The target is an FMN-dependent NADH:quinone oxidoreductase from Bacteroidota: MGKLLIINASARKERSLSRHLTEVFVKNWKEKYPDDRITYRDVGQDNIPHVTEKWIAAAFTPAELRGAEDKETLKLSNQLVAELKDADVIVLGTPMYNWSVPSALKAYIDQVLRVNETVLVDKNNPENPYKGLLDDKKVYLLMVRGNAGYDPGEFYEHMDFQTNYLKTVFSIMGVEHIEHVSLNGVDFGEKKLEVAGEQIKNLICQEEIVA

The starting design is a 69-residue helical minibinder: SEKRAELDRLFEEYARLGREVYGPGDPEAAERDIELAEGKLLYLSQHDIDAAIFVARRYVRLAEEKKRQ

The site spans two stretches of the target. One runs from E53 to D70, mixing nonpolar I56, F60, P62 and L65 with charged and polar residues. The other includes V115, N116, V121, K123 and Y130. The starting binder meets them with its second and third helices.

All structures and binding outcomes here are computed, not measured. Each variant is made from, and compared with, the best design so far, called the reference. Substitutions are always in the binder.

## Variant 1: G39→W

For target binding, G39→W is predicted to be highly detrimental. The glycine, in helix 2, just grazes target V115 and V121, and with tryptophan there is no reliable bound structure. The large ring probably has no room. The starting design remains the reference.

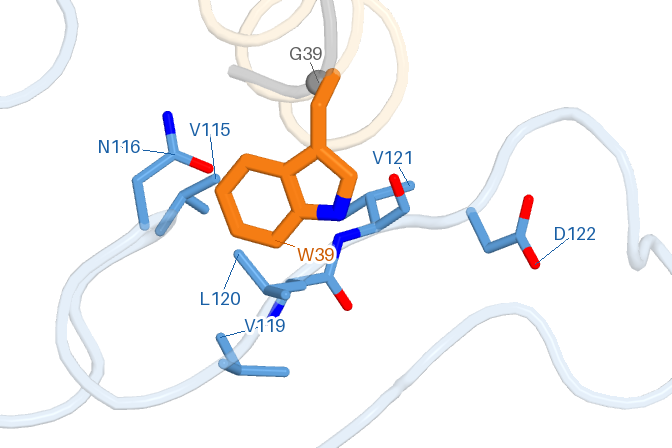
G39→W overlaid on the reference pose near target V115 and V121, with the old residue gray, the new one orange and target residues blue. Only one of the repeated predictions is pictured each time, with dashes for its possible hydrogen bonds; a bond that most other predictions lack is treated as absent in the text.

## Variant 2: V55→L

Here V55→L sharply lowers predicted binding. The valine, in helix 3, rests against target F60, while the leucine variant cannot be placed with confidence. Both residues are nonpolar, so length or shape is the likely problem. Valine stays.

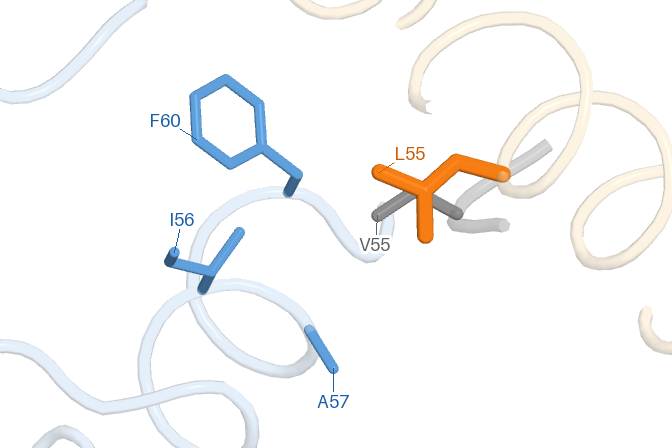
V55→L beside target I56, A57 and F60.

## Variant 3: R58→Q

After R58→Q, the expected affinity is much lower. From helix 3, arginine lies against target A57, hydrogen-bonds to its backbone and to target T61, and forms a salt bridge with target D70. Shorter, uncharged glutamine presumably cannot sustain this network. It yields no convincing complex and is dropped.

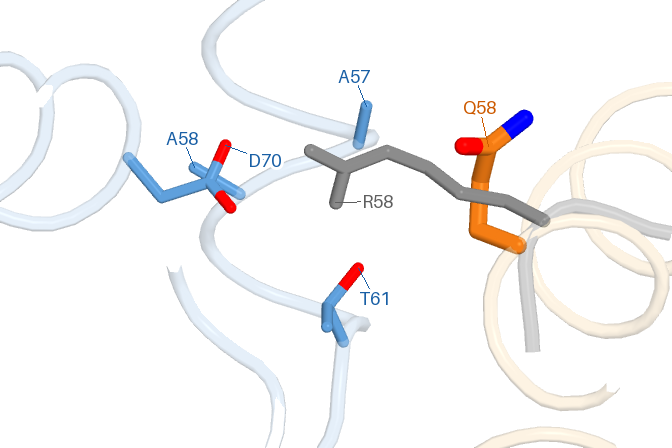
R58→Q overlaid on the reference pose near target A57, T61 and D70.

## Variant 4: L36→H

As far as modelled binding goes, L36→H is about neutral. Either residue at this helix 2 position sits against target N116 and makes a backbone hydrogen bond to it, which may explain the tolerance. Binder K40 loses its hydrogen bond to the backbone of target A59 at no evident cost. The reference keeps leucine.

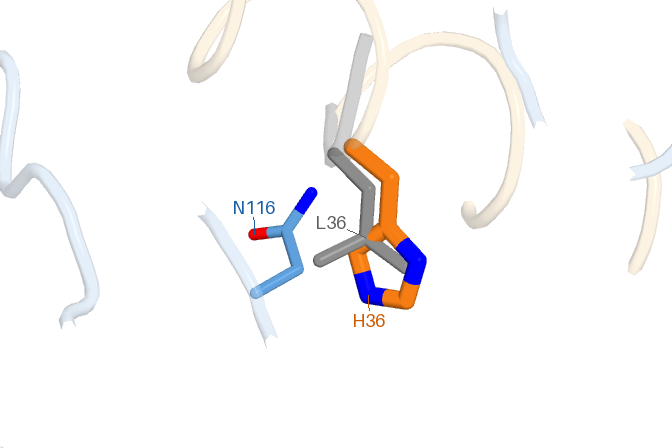
L36→H beside target N116.

## Variant 5: G18→Y

G18→Y raises predicted binding. The glycine, in helix 1, has no consistent contact with the target. Tyrosine just reaches target E64, and binder Y14 now settles against target L65. The gain may come from drawing helix 1 into the interface. This variant becomes the reference.

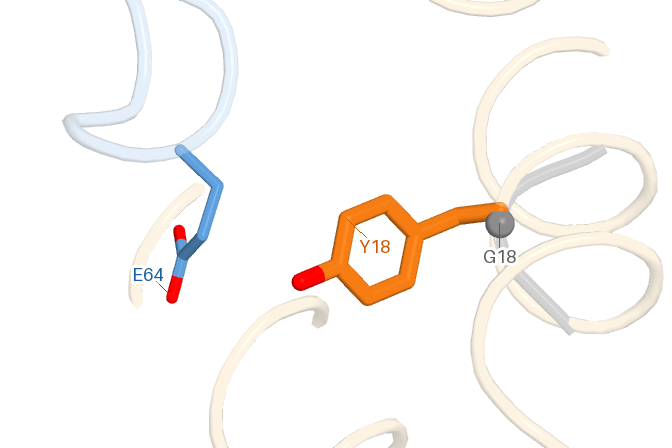
G18→Y beside target E64.

## Variant 6: H47→F

With H47→F, the computed affinity is higher. At this helix 2 position, either ring only brushes target Y130. Elsewhere, binder K40 trades a hydrogen bond to the backbone of target T61 for packing against that residue. These contacts do not clearly explain the gain. F47 is carried forward.

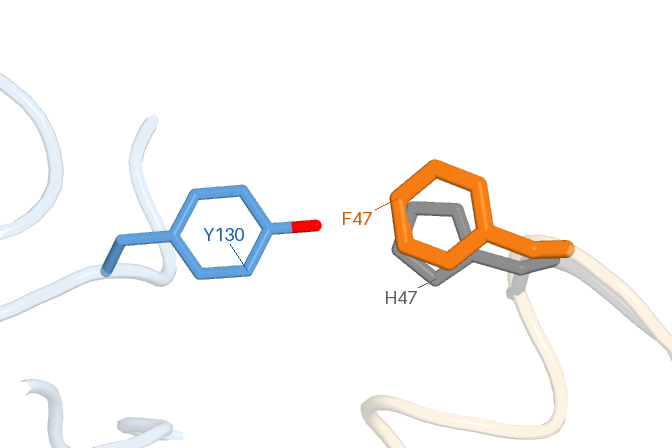
H47→F beside target Y130.

## Variant 7: L62→Y

In terms of predicted binding, L62→Y is detrimental. Both side chains reach from helix 3 to target L65. Binder K40 gains contact with target P62, but binder Y59 stops packing against target F60, and binder K66 against target L65. The bulkier ring may unsettle its neighbours, and leucine stays.

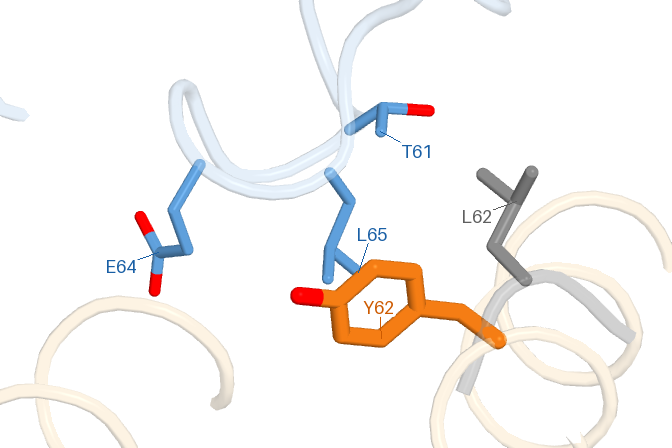
L62→Y near target T61, E64 and L65.

## Variant 8: R58→F

Here R58→F greatly lowers modelled binding. Phenylalanine can supply neither arginine's hydrogen bonds to target A57 and T61 nor its salt bridge to target D70, and no dependable complex emerges. Together with the glutamine result, this suggests that neither bulk nor polarity alone is enough. Arginine is retained.

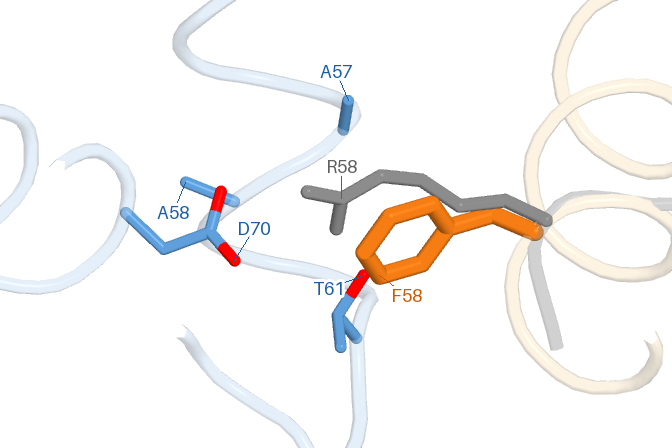
R58→F overlaid on the reference pose near target A57, T61 and D70.

## Variant 9: Y43→F and Y59→R

After Y43→F and Y59→R, the predicted affinity is far lower. Binder Y43, in helix 2, nestles among target F60, V115, V121 and Y130. Binder Y59, in helix 3, touches target F60 and P62 and hydrogen-bonds to the former's backbone. The variant has no reliable placement and is discarded. The lost hydroxyl at 43, the new charge at 59, or both could be responsible.

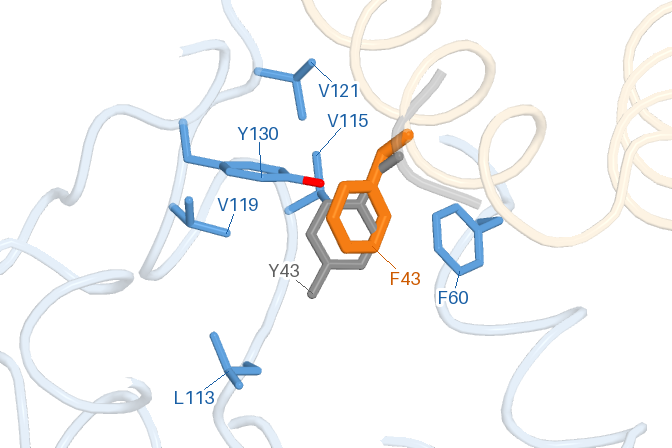
Y43→F among target F60, V115, V121 and Y130.

## Variant 10: L36→N and K40→M

For computed binding, L36→N with K40→M is roughly neutral. Asparagine preserves leucine's packing and backbone hydrogen bond with target N116. Methionine, also in helix 2, keeps lysine's contacts with target F60, T61 and V115 and adds P62. It gives up the hydrogen bond to target A59 but removes a positive charge near target R66, effects that may cancel. Binder D33 gains contact with target E64, while binder K66 loses target L65. Neither substitution is kept.

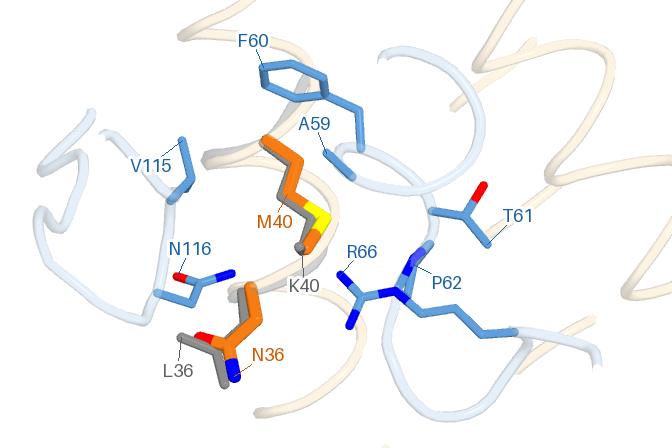
L36→N and K40→M near target F60, P62, R66 and N116.

## Variant 11: D33→N and Y59→L

Together, D33→N and Y59→L raise predicted binding. Asparagine, in helix 2, removes a negative charge close to target E64 and only skims that residue. Leucine gives up tyrosine's contacts with target F60 and sits against target T61 and P62.

Binder Y18 now packs against target E64 and hydrogen-bonds to it, and binder F54 meets target E53, though binder K40 loses target T61. Relief of charge repulsion is a plausible contributor, but neither substitution is tested alone. Both enter the reference.

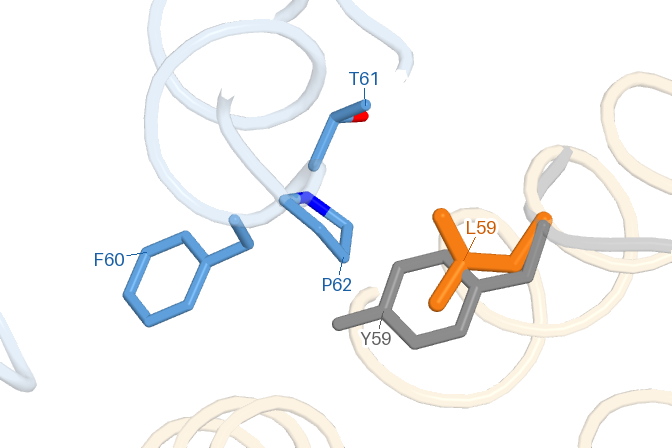
Y59→L beside target F60, T61 and P62.

## Variant 12: N33→K

After N33→K, the expected affinity is about the same. Lysine could in principle pair with target E64, but like asparagine it makes only glancing contact, and no salt bridge appears. Asparagine stays.

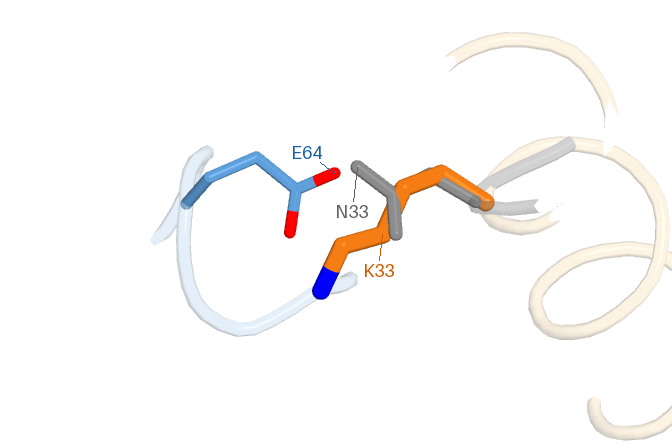
N33→K beside target E64.

## Variant 13: L36→T and E38→D

As far as predicted binding goes, L36→T with E38→D is strongly detrimental. Threonine still touches target N116 but loses the backbone hydrogen bond that leucine, histidine and asparagine all make. Aspartate, also in helix 2, retains glutamate's salt bridge with target K123. The missing bond is a reasonable suspect, although the shorter acid could also matter. The reference is unchanged.

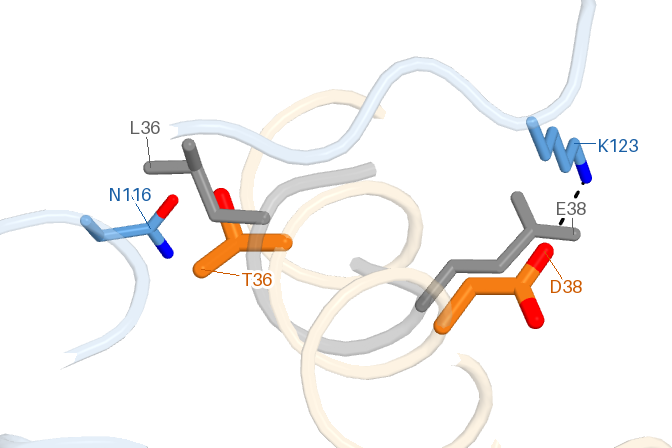
L36→T and E38→D beside target N116 and K123.

## Variant 14: G39→L and L44→I

Here G39→L and L44→I steeply lower computed binding. In the reference, glycine lies close to target V115 and V121, and binder L44, in helix 2, rests on target I56 and F60. The variant gives no trustworthy complex and is dropped. Crowding at 39 would fit the tryptophan result, but isoleucine's different branching may contribute.

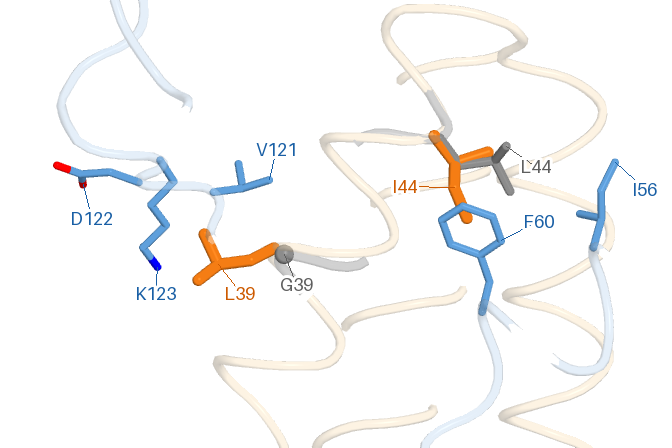
G39→L and L44→I overlaid on the reference pose near target I56, F60 and V121.

## Variant 15: Y43→L

With Y43→L, the modelled affinity is much lower. Tyrosine spans target F60, V115, V121 and Y130, linking both stretches of the site. Leucine probably cannot fill that space, and the binder's placement becomes uncertain. Tyrosine stays.

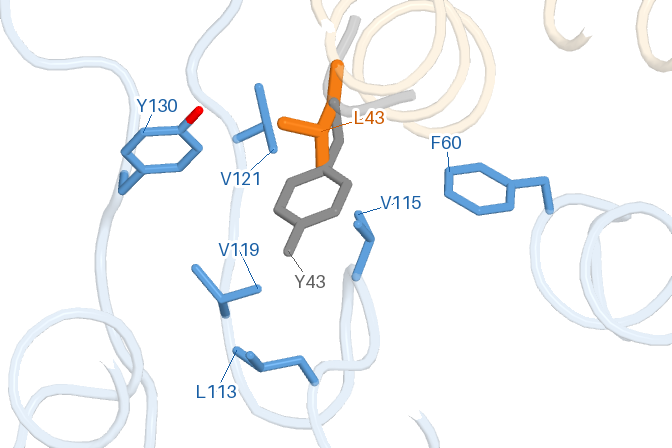
Y43→L among target F60, V115, V121 and Y130.

## Variant 16: Y18→H

For target binding, Y18→H is predicted to be very detrimental. Tyrosine's packing and hydrogen bond with target E64 dwindle to a faint contact. Histidine can form hydrogen bonds too, but is probably too short to make this one. It is not carried forward.

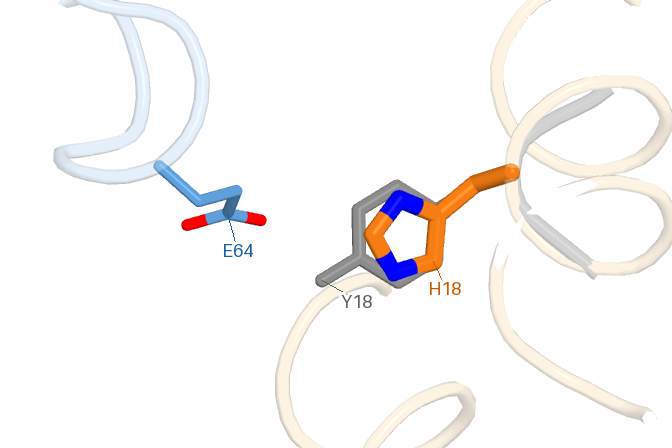
Y18→H beside target E64.

## Variant 17: Y14→Q and L36→Y

Y14→Q and L36→Y together greatly lower expected binding. In the reference, binder Y14 leans from helix 1 onto target L65, and binder L36 engages target N116. The variant has no credible bound arrangement, so lost packing at 14 cannot be distinguished from excess bulk at 36. Neither is kept.

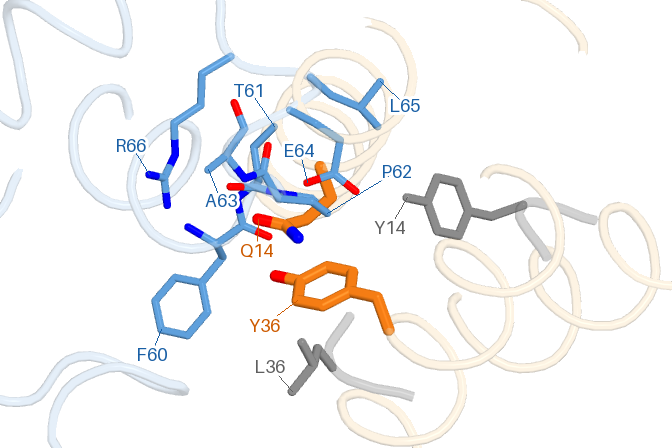
Y14→Q and L36→Y overlaid on the reference pose, with target residues F60 through R66.

## What this target wants

The best design overall is variant 11, which carries G18→Y, D33→N, H47→F and Y59→L and is predicted to bind far better than the start: SEKRAELDRLFEEYARLYREVYGPGDPEAAERNIELAEGKLLYLSQFDIDAAIFVARRLVRLAEEKKRQ

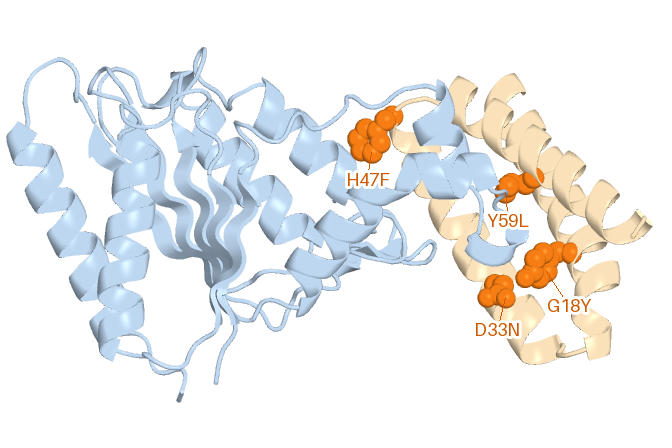
The final complex, with the target pale blue, the binder pale orange and side chains that differ from the start as orange spheres.

The predictions favor a closely fitted nonpolar core around target F60, built from binder Y43, L44 and V55, with glycine at binder position 39. Beside that core, they favor arginine at 58, whose reach and charge suit target A57, T61 and D70.

Around target E64 and L65, they favor an engaged helix 1, with tyrosine at 18 supplying a hydrogen bond and binder Y14 and Y22 supplying packing. Phenylalanine is preferred to histidine at 47, and asparagine at 33 with leucine at 59 is favored as a pair. There is some latitude: binder position 33 accepts lysine, 36 accepts histidine, and asparagine at 36 is tolerated alongside methionine at 40. Every tolerated residue at 36 keeps the backbone hydrogen bond to target N116.

The predictions argue against bulk at binder position 39, leucine at 43 or 55, glutamine or phenylalanine at 58, histidine at 18 and, less strongly, tyrosine at 62.